Reading side-chain swaps in a minibinder for a Histoplasma protein

The target is a RanBP2-type domain-containing protein from Histoplasma, possibly just one domain of it: MVMKYFAAKILSLGSLVLLAMAYTIQMGSDVSETVKKVKYDLNGVLHVDAEGVLRSYDQEGNVIDYRRLDSNTLNNIAQLYAEENSNKLIDLWSNVDSSLIDEEQVWAPPSHLMPPSVSEADAAEQLQSANPKVFPRWWNYCNQYRCTENWECPRQDPICIRCVRSGNFTAGMCFDV

The starting minibinder, 77 residues long, is: QSSLILYVIIVRRRRDDGDDDYEFDDDDEVFAFPANDGPVTVDVDDGRVVIRYGNEVVYTQKNDEYYEVLILKMYVV

The predicted pose of the binder on its target:
Amino acid sequence: MVMKYFAAKILSLGSLVLLAMAYTIQMGSDVSETVKKVKYDLNGVLHVDAEGVLRSYDQEGNVIDYRRLDSNTLNNIAQLYAEENSNKLIDLWSNVDSSLIDEEQVWAPPSHLMPPSVSEADAAEQLQSANPKVFPRWWNYCNQYRCTENWECPRQDPICIRCVRSGNFTAGMCFDV
Amino acid sequence: QSSLILYVIIVRRRRDDGDDDYEFDDDDEVFAFPANDGPVTVDVDDGRVVIRYGNEVVYTQKNDEYYEVLILKMYVV
Repeated sequence: MVMKYFAAKILSLGSLVLLAMAYTIQMGSDVSETVKKVKYDLNGVLHVDAEGVLRSYDQEGNVIDYRRLDSNTLNNIAQLYAEENSNKLIDLWSNVDSSLIDEEQVWAPPSHLMPPSVSEADAAEQLQSANPKVFPRWWNYCNQYRCTENWECPRQDPICIRCVRSGNFTAGMCFDV
Repeated sequence: QSSLILYVIIVRRRRDDGDDDYEFDDDDEVFAFPANDGPVTVDVDDGRVVIRYGNEVVYTQKNDEYYEVLILKMYVV
């Protein structure tokens, strides 16, 4: 019964302190609907590049799905951020038409259009070869453990030493750094 | 140029058939929050799924069935 509320939206609109946050969440619903259309790997990452292409990467850095984003969706993504970053993204995408990107490029992006985590995964894989304690997964082996405080992570596995949350979150993921 | 990050949070009914995690389900609730602009908290316990943005509750689901929360990172640019 409570779910019919979408109560989060109503509570957010009722607070002046959270007006900007409520606005961000409302603008994100179109982005969420677009993201729902792509396949994903929980140990991989998603990425929207400078040419307006959303790509889903697996743990090994392969593109497993994509969507060419229209200007409305790119604008909605930009408006999720504070004004400085929002304006930067709007300017970056102002002349972008992702419908013009070749099919070959969407499946095999050039390196300057790849996410940093794909590059970091490549580096981690090389480090893994040299150090047996390096995790096999790009995402971080420890991310499988949920947490609210750092001390919870070593209980799962001693190499997972830190709980990473954005701000005052009650749930996060464990990390080895 | 530094990348921006969105957390893509998926609230889904736990699947019984062992289906893979490669696709979103039509019944999934999916949210996208910028990592740099404020805390997002997810609290999943025996009675509720609660998502907060800052101190404000932005989503709640009565957990009378198994629900799970999955988090995926999206880089922007």

All structures and binding outcomes here are computed predictions, and none comes from an experiment.

Design 1 applies D37->E, Y53->D and L72->V to the starting binder, the first parent. D37 touches target Y81 and hydrogen-bonds to the A82 backbone, Y53 has no steady partner, and L72 lies against target Y40, L42 and L46. Do these swaps affect binding at all?

Result: Not really, they are predicted to be neutral, and the parent stays. E37 keeps the aspartate's contacts, D53 remains free, and the shorter V72 gives up target L42, apparently at little cost.

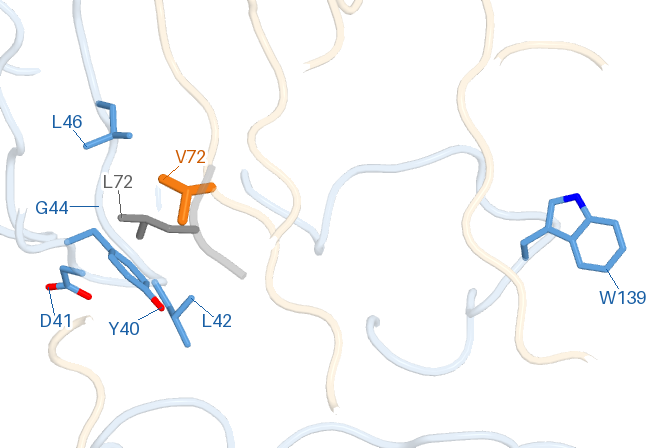
L72->V near target Y40, L42 and L46, with the old side chain gray, the new one orange and target residues blue. The close-ups each come from a single predicted structure, whose polar contacts are dashed; the text goes by what most predictions agree on, which may be fewer bonds.

Design 2 makes V30->M, P34->E and N36->D. V30 meets target S32 and K36, P34 rests against target L80 and Y81, and N36 grazes that tyrosine. Would this disrupt binding?

Result: Yes, predicted binding suffers, and the binder adopts a different pose. M30 adds target V35 but loses a backbone hydrogen bond to S32. E34 bonds to the target A82 backbone but leaves L80, and D36 is free. A charge may suit that greasy patch less well than proline.

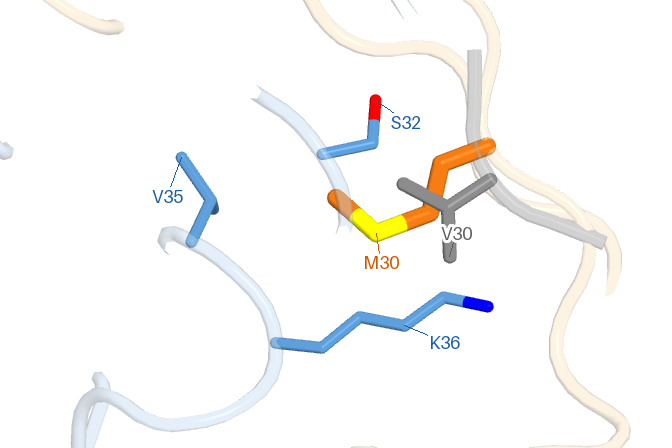
V30->M beside target S32, V35 and K36.

Design 3 makes V8->A, V42->F and E56->Y. V8 brushes target V35 and L46, V42 has no lasting contact, and E56 skims target L11. What happens to the interaction?

Result: It loosens in the model. A8 retains only a faint touch on target V35, F42 reaches V134, and Y56 grazes M21. These small contact changes do not explain the decline.

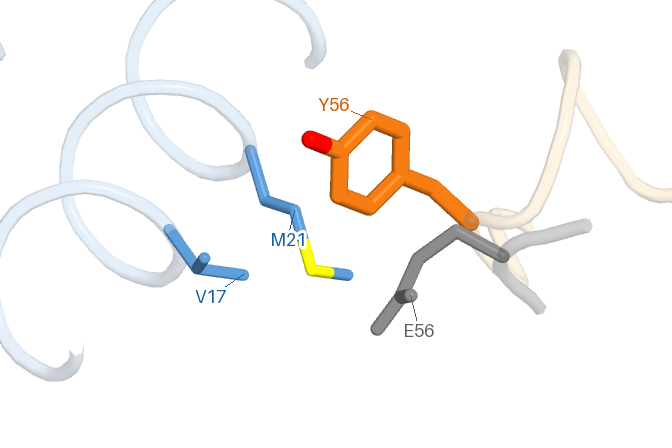
E56->Y near target V17 and M21.

Design 4 makes R12->M and T60->I. R12 hydrogen-bonds to target Y40, while T60 has no regular partner. True or false: this would boost affinity?

Result: False; predicted affinity goes down, and the pose changes. I60 only brushes target K9. M12 cannot donate arginine's hydrogen bond and loses the target, a plausible cause although the swaps come together.

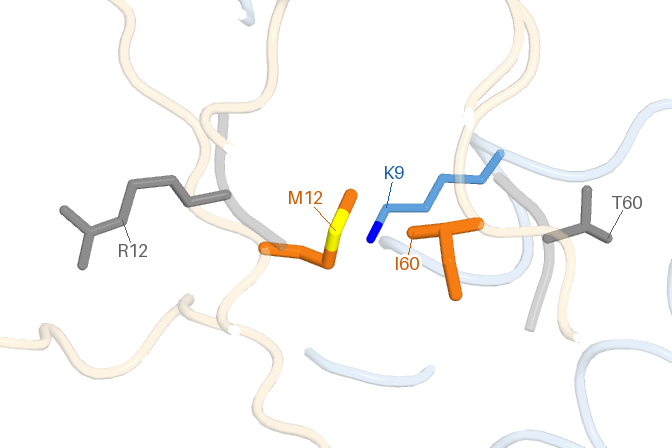
T60->I and R12->M, with target K9.

Design 5 makes F24->M and D28->M. F24 nestles against target V35, K36 and Y40, and the D28 backbone bonds to that same lysine. Does binding change?

Result: Not really, it is computed to stay about level, so the parent stands. M24 loses its contacts, while M28 keeps the backbone bond and adds packing against target K36. The gain may offset the loss.

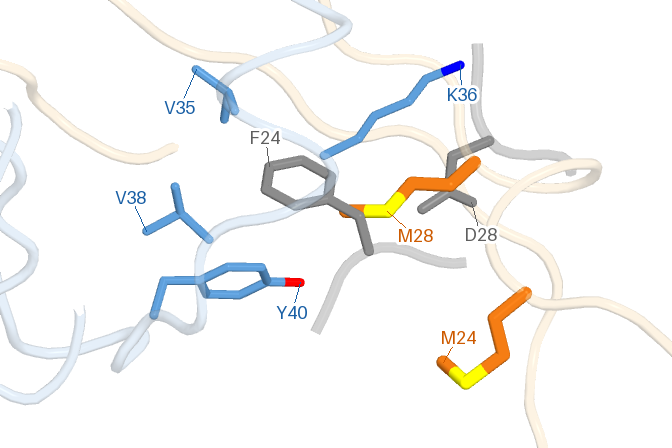
D28->M and F24->M around target V35, K36, V38 and Y40.

Design 6 makes E23->R and A32->V. E23 lies against target K39, and A32 only just reaches target V31, S32 and L80. Would these swaps disrupt binding?

Result: No, they enhance predicted binding, and this becomes the parent. R23 still meets target K39. V32 now sits firmly against the target helix at V31 and S32, perhaps filling space that alanine leaves empty. Binder D37 also gains a hydrogen bond to target N85.

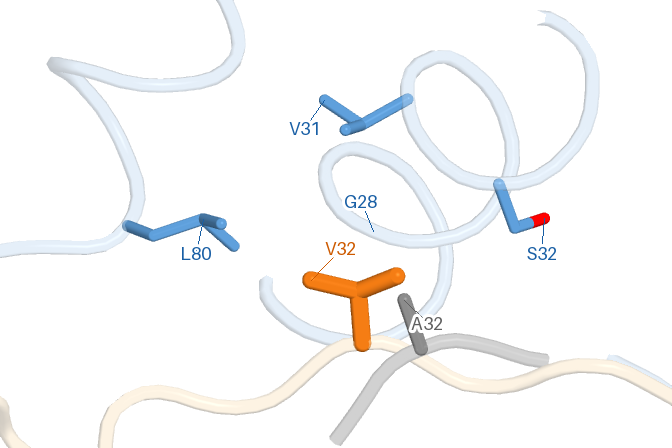
A32->V facing target G28, V31, S32 and L80.

Design 7 makes L4->M, D37->F and M74->L. L4 contacts target Y81, N85 and L89, D37 hydrogen-bonds to target A82 and N85, and M74 touches target L46. What does this do to the interaction?

Result: The modelled interaction loosens. M4 and L74 keep their partners, but F37 forfeits the hydrogen bonds and only grazes target T24 and L80. Binder I5 also loses its backbone bond to target Y81. Removing a polar group from this loop is the likeliest cause.

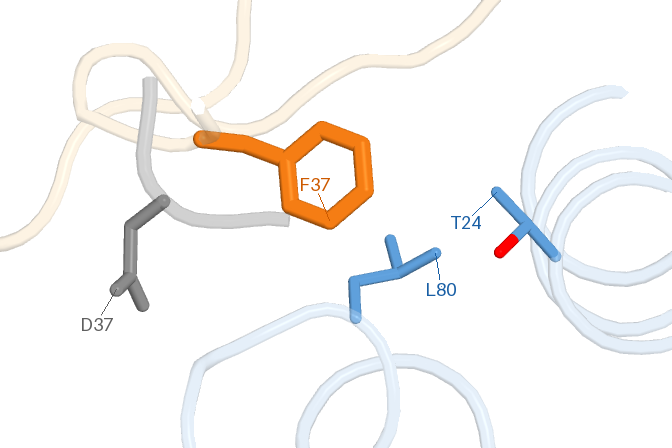
D37->F near target T24 and L80.

Design 8 makes Y22->F, E65->T and Y75->H. Y22 pairs with the target Y40 backbone, and E65 is free. Y75 covers target V45, H47, P115 and P116 while pairing with the L46 and V48 backbone. True or false: affinity would rise?

Result: False; computed affinity falls. F22 adds packing against target Y40, and T65 stays free. H75 preserves the strand pairing but loses the target prolines, which probably prefer a larger, less polar ring.

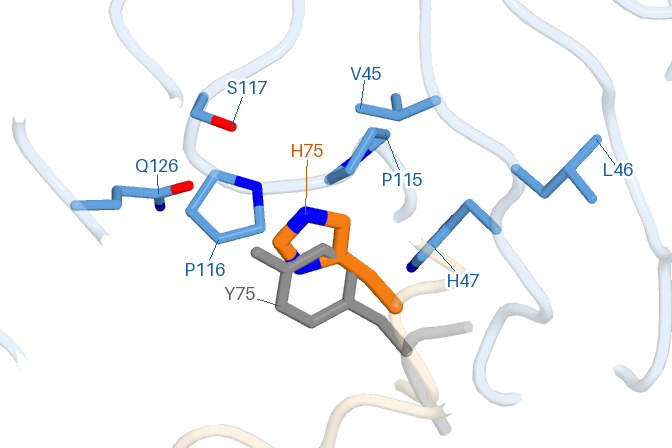
Y75->H among target V45, H47, P115 and P116.

Design 9 makes I5->L, D21->I and L72->V. The I5 backbone bonds to target Y81, D21 has no steady contact, and L72 meets target Y40, L42 and L46. Is there any effect on binding?

Result: Yes, predicted binding strengthens, giving a new parent. L5 keeps its bond, and V72 retains only target L46. I21 finds target D41 and I64, while binder D20 pairs with the target L42 backbone. Replacing an acid near target D41 may let this loop settle closer, though no swap is isolated.

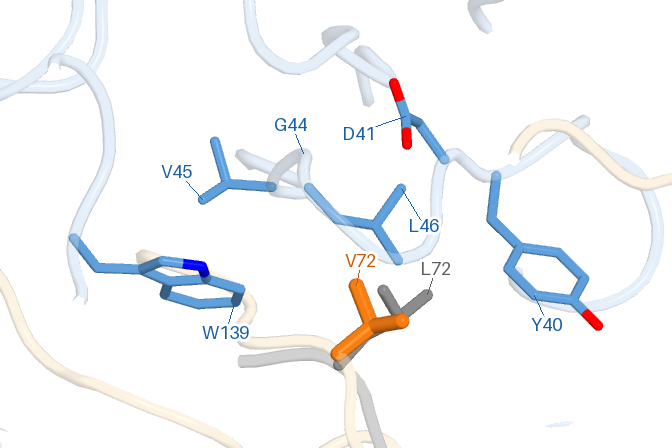
L72->V near target Y40, V45 and L46.

Design 10 makes F24->I, V50->K and V72->Y. F24 contacts target V35, K36 and Y40, V50 has no stable target partner, and V72 touches target L46. Would binding be disrupted?

Result: Yes, severely, according to the prediction. Y72 spreads across target Y40 to L46 and forms new hydrogen bonds, yet binder R12 loses its bond to target Y40 and I24 loses target V35. The bulky ring may displace its neighbours, or K50, still away from the target, may unsettle the binder's fold.

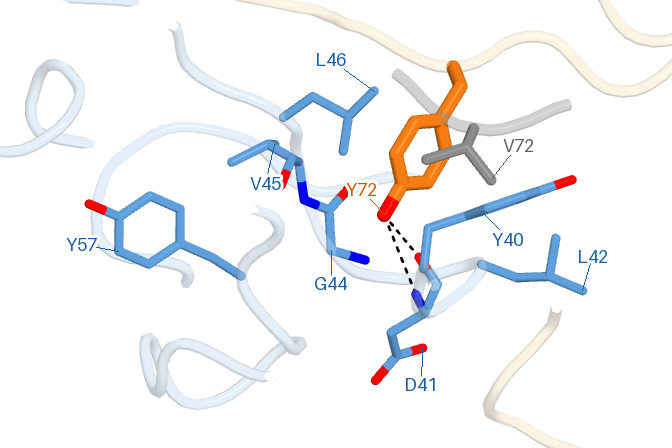
V72->Y beside target Y40, D41, L42, G44, V45 and L46.

Design 11 makes D20->S, D37->E and G38->E. D20 pairs with the target L42 backbone, D37 engages target Y81, A82 and N85, and G38 skims target L80 to A82. How does the interaction respond?

Result: It tightens in the model, and these swaps carry forward. S20 keeps the pairing and hydrogen-bonds to target D41, which an aspartate would tend to repel. E37 holds target Y81 and A82 but releases N85, and E38 is free. Serine offers the clearest explanation, though the binder also gains contacts with target T24 and I25.

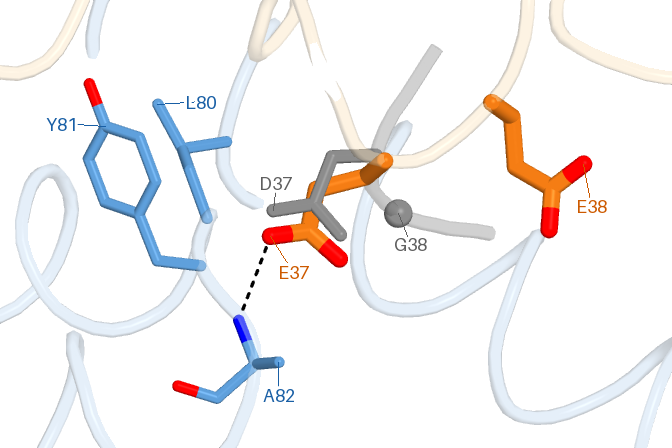
D37->E and G38->E near target L80, Y81 and A82.

Design 12 makes N36->D and K73->R. N36 brushes target Q128, while K73 pairs with the target L46 backbone and forms a salt bridge with E125. True or false: this would raise affinity?

Result: False; predicted affinity stays level, and the parent remains. D36 has no partner. R73 keeps the backbone pairing but loses the salt bridge, which therefore seems dispensable.

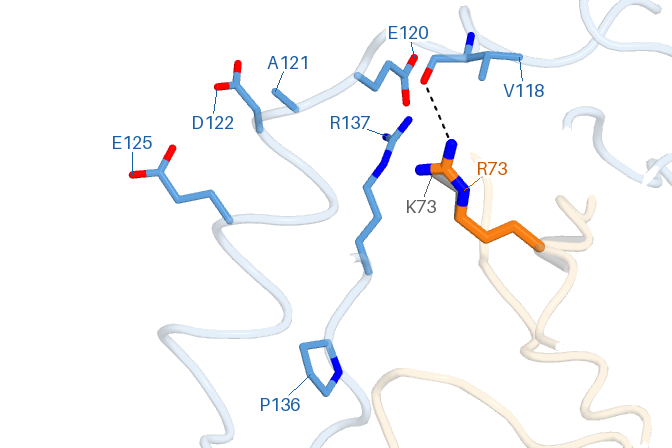
K73->R near target D122 and E125.

Design 13 makes N36->D, L70->H and I71->V. N36 grazes target Q128, L70 leans on target L42, and I71 is free. Do these swaps alter binding?

Result: Not really, the prediction is neutral. H70 keeps target L42 and adds a hydrogen bond to Y40, while D36 and V71 have no partners. The new bond may only repay the cost of drawing histidine out of water.

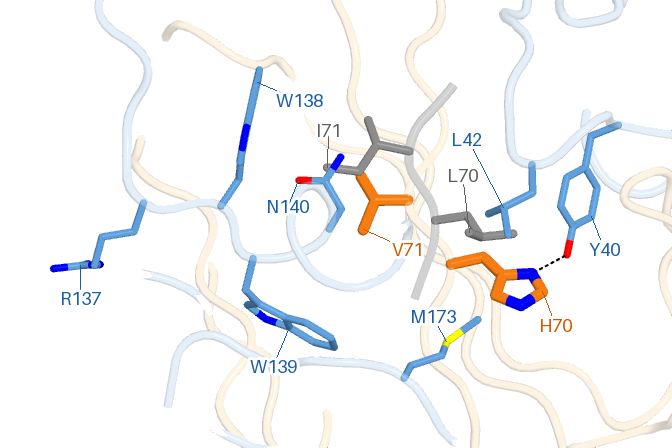
L70->H and I71->V near target Y40, L42 and W139.

Design 14 makes just N36->D and L70->H, again replacing a light touch on target Q128 and a leucine against target L42. Would this pair disrupt binding?

Result: No, modelled binding looks undisturbed. H70 again bonds to target Y40, while binder D28 and V30 lose backbone bonds to the target helix. Comparison with design 13 suggests that I71->V matters little.

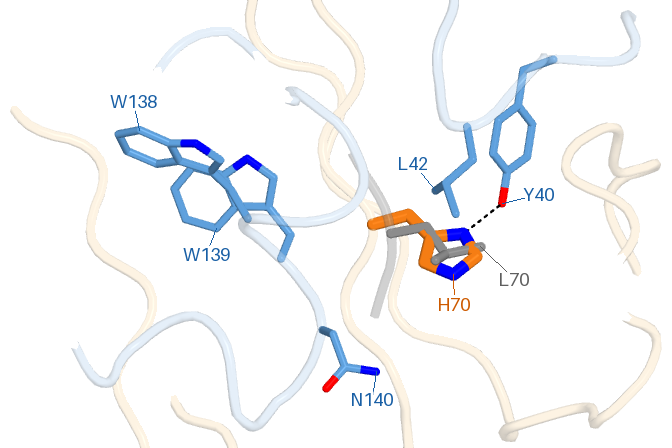
L70->H beside target Y40 and L42.

Design 15 makes F33->L, N36->D and I71->V. F33 and N36 lightly touch target I25 and Q128 respectively, and I71 is free. What becomes of the interaction?

Result: Nothing notable; it is predicted to hold. L33 and V71 have no partners. D36 takes over target Y81 and the A82 backbone bond from binder E37, so one acid seems to stand in for another.

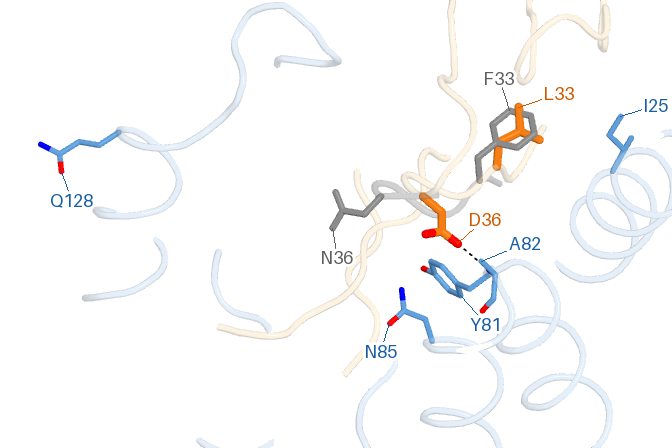
N36->D and F33->L with target I25, Y81, A82 and Q128.

Design 16 makes I21->L, F24->M and V30->I. I21 contacts target K39, D41 and I64, F24 meets target V35, K36 and Y40, and V30 lies against target S32 and K36. True or false: affinity would improve?

Result: False; computed affinity drops. M24 keeps its partners, I30 loses a backbone bond to target S32, and L21 detaches. Since designs 5, 14 and 15 tolerate the methionine or the lost bond, I21->L is the main suspect.

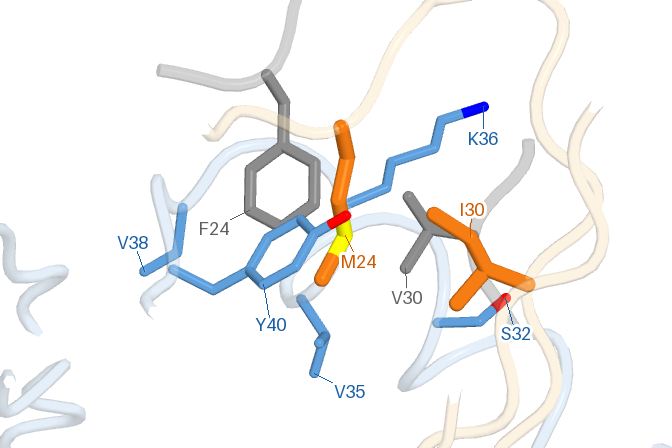
F24->M and V30->I along target S32, V35, K36 and Y40.

Design 17 makes Y7->V, R12->H and Q61->H. Y7 rests against target F135, R12 hydrogen-bonds to target Y40, and Q61 is free. Does this do anything to binding?

Result: Yes, it greatly weakens predicted binding. None of the new residues holds the target, and the binder's contacts around target T24 and I25 thin out. Valine probably lacks the reach for target F135, as histidine does for Y40.

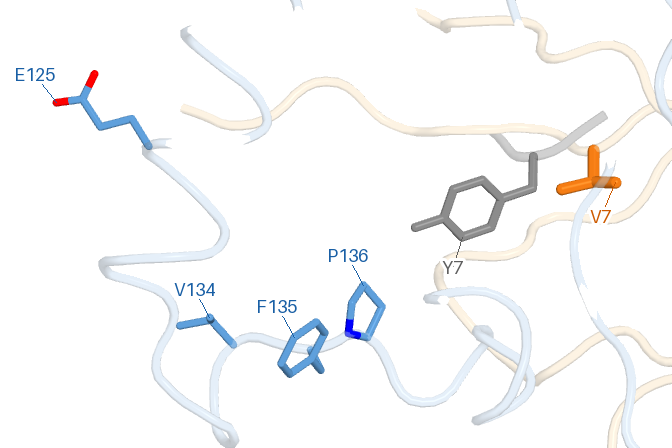
Y7->V near target V134, F135 and P136.

Design 18 makes N36->D, I71->V and K73->R. N36 skims target Q128, I71 is free, and K73 engages target L46 and E125. Would this disrupt binding?

Result: No, predicted binding is essentially unchanged, so the parent stays. D36 is free, V71 reaches target F135, and R73 again keeps only its backbone pairing. As in design 12, the salt bridge appears optional.

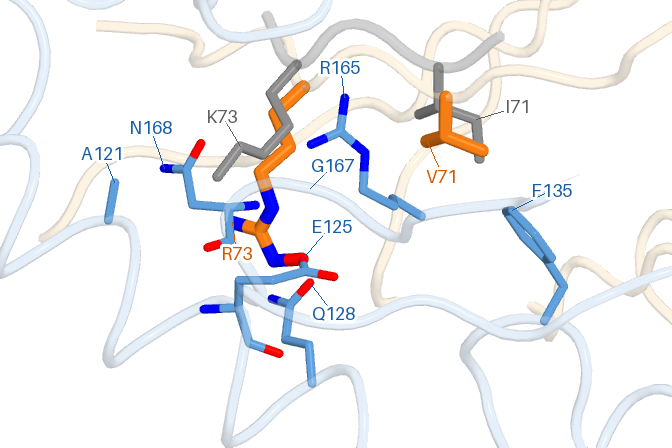
K73->R and I71->V near target E125 and F135.

The best overall is design 11, with a confidently modelled interface and far better predicted binding than the start. It carries I5->L, D20->S, D21->I, E23->R, A32->V, D37->E, G38->E and L72->V: QSSLLLYVIIVRRRRDDGDSIYRFDDDDEVFVFPANEEPVTVDVDDGRVVIRYGNEVVYTQKNDEYYEVLIVKMYVV

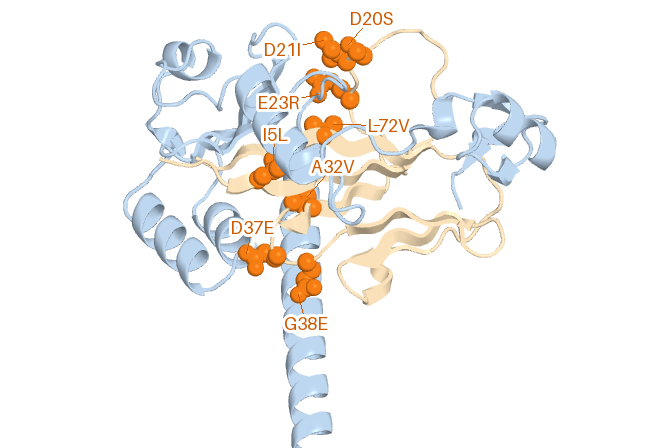
The final complex, with the target pale blue, the binder pale orange and side chains that differ from the start as orange spheres.

The predictions favor a binder whose last strand pairs with target L46 and V48, with Y75 reaching target P116 and nonpolar V76 and V77 against target L89, L92 and W93. Around target Y81, they favor nonpolar L4, L6 and P34, plus a nearby acid able to bond to the target A82 backbone.

Along the target's stretch from V31 to L42, they favor valine at binder position 32, serine at 20, isoleucine at 21 and a long hydrogen-bond donor, arginine, at 12. An aromatic ring at binder position 7 appears to suit target F135. These preferences are inferred from grouped swaps.

The predictions argue against shortening binder Y7, R12 or Y75, putting a charge at 34 or phenylalanine at 37, and combining a bulky ring at 72 with lysine at 50. Binder positions 36, 70, 71 and 73 tolerate the swaps tried, and extra contacts alone do not ensure better predicted binding.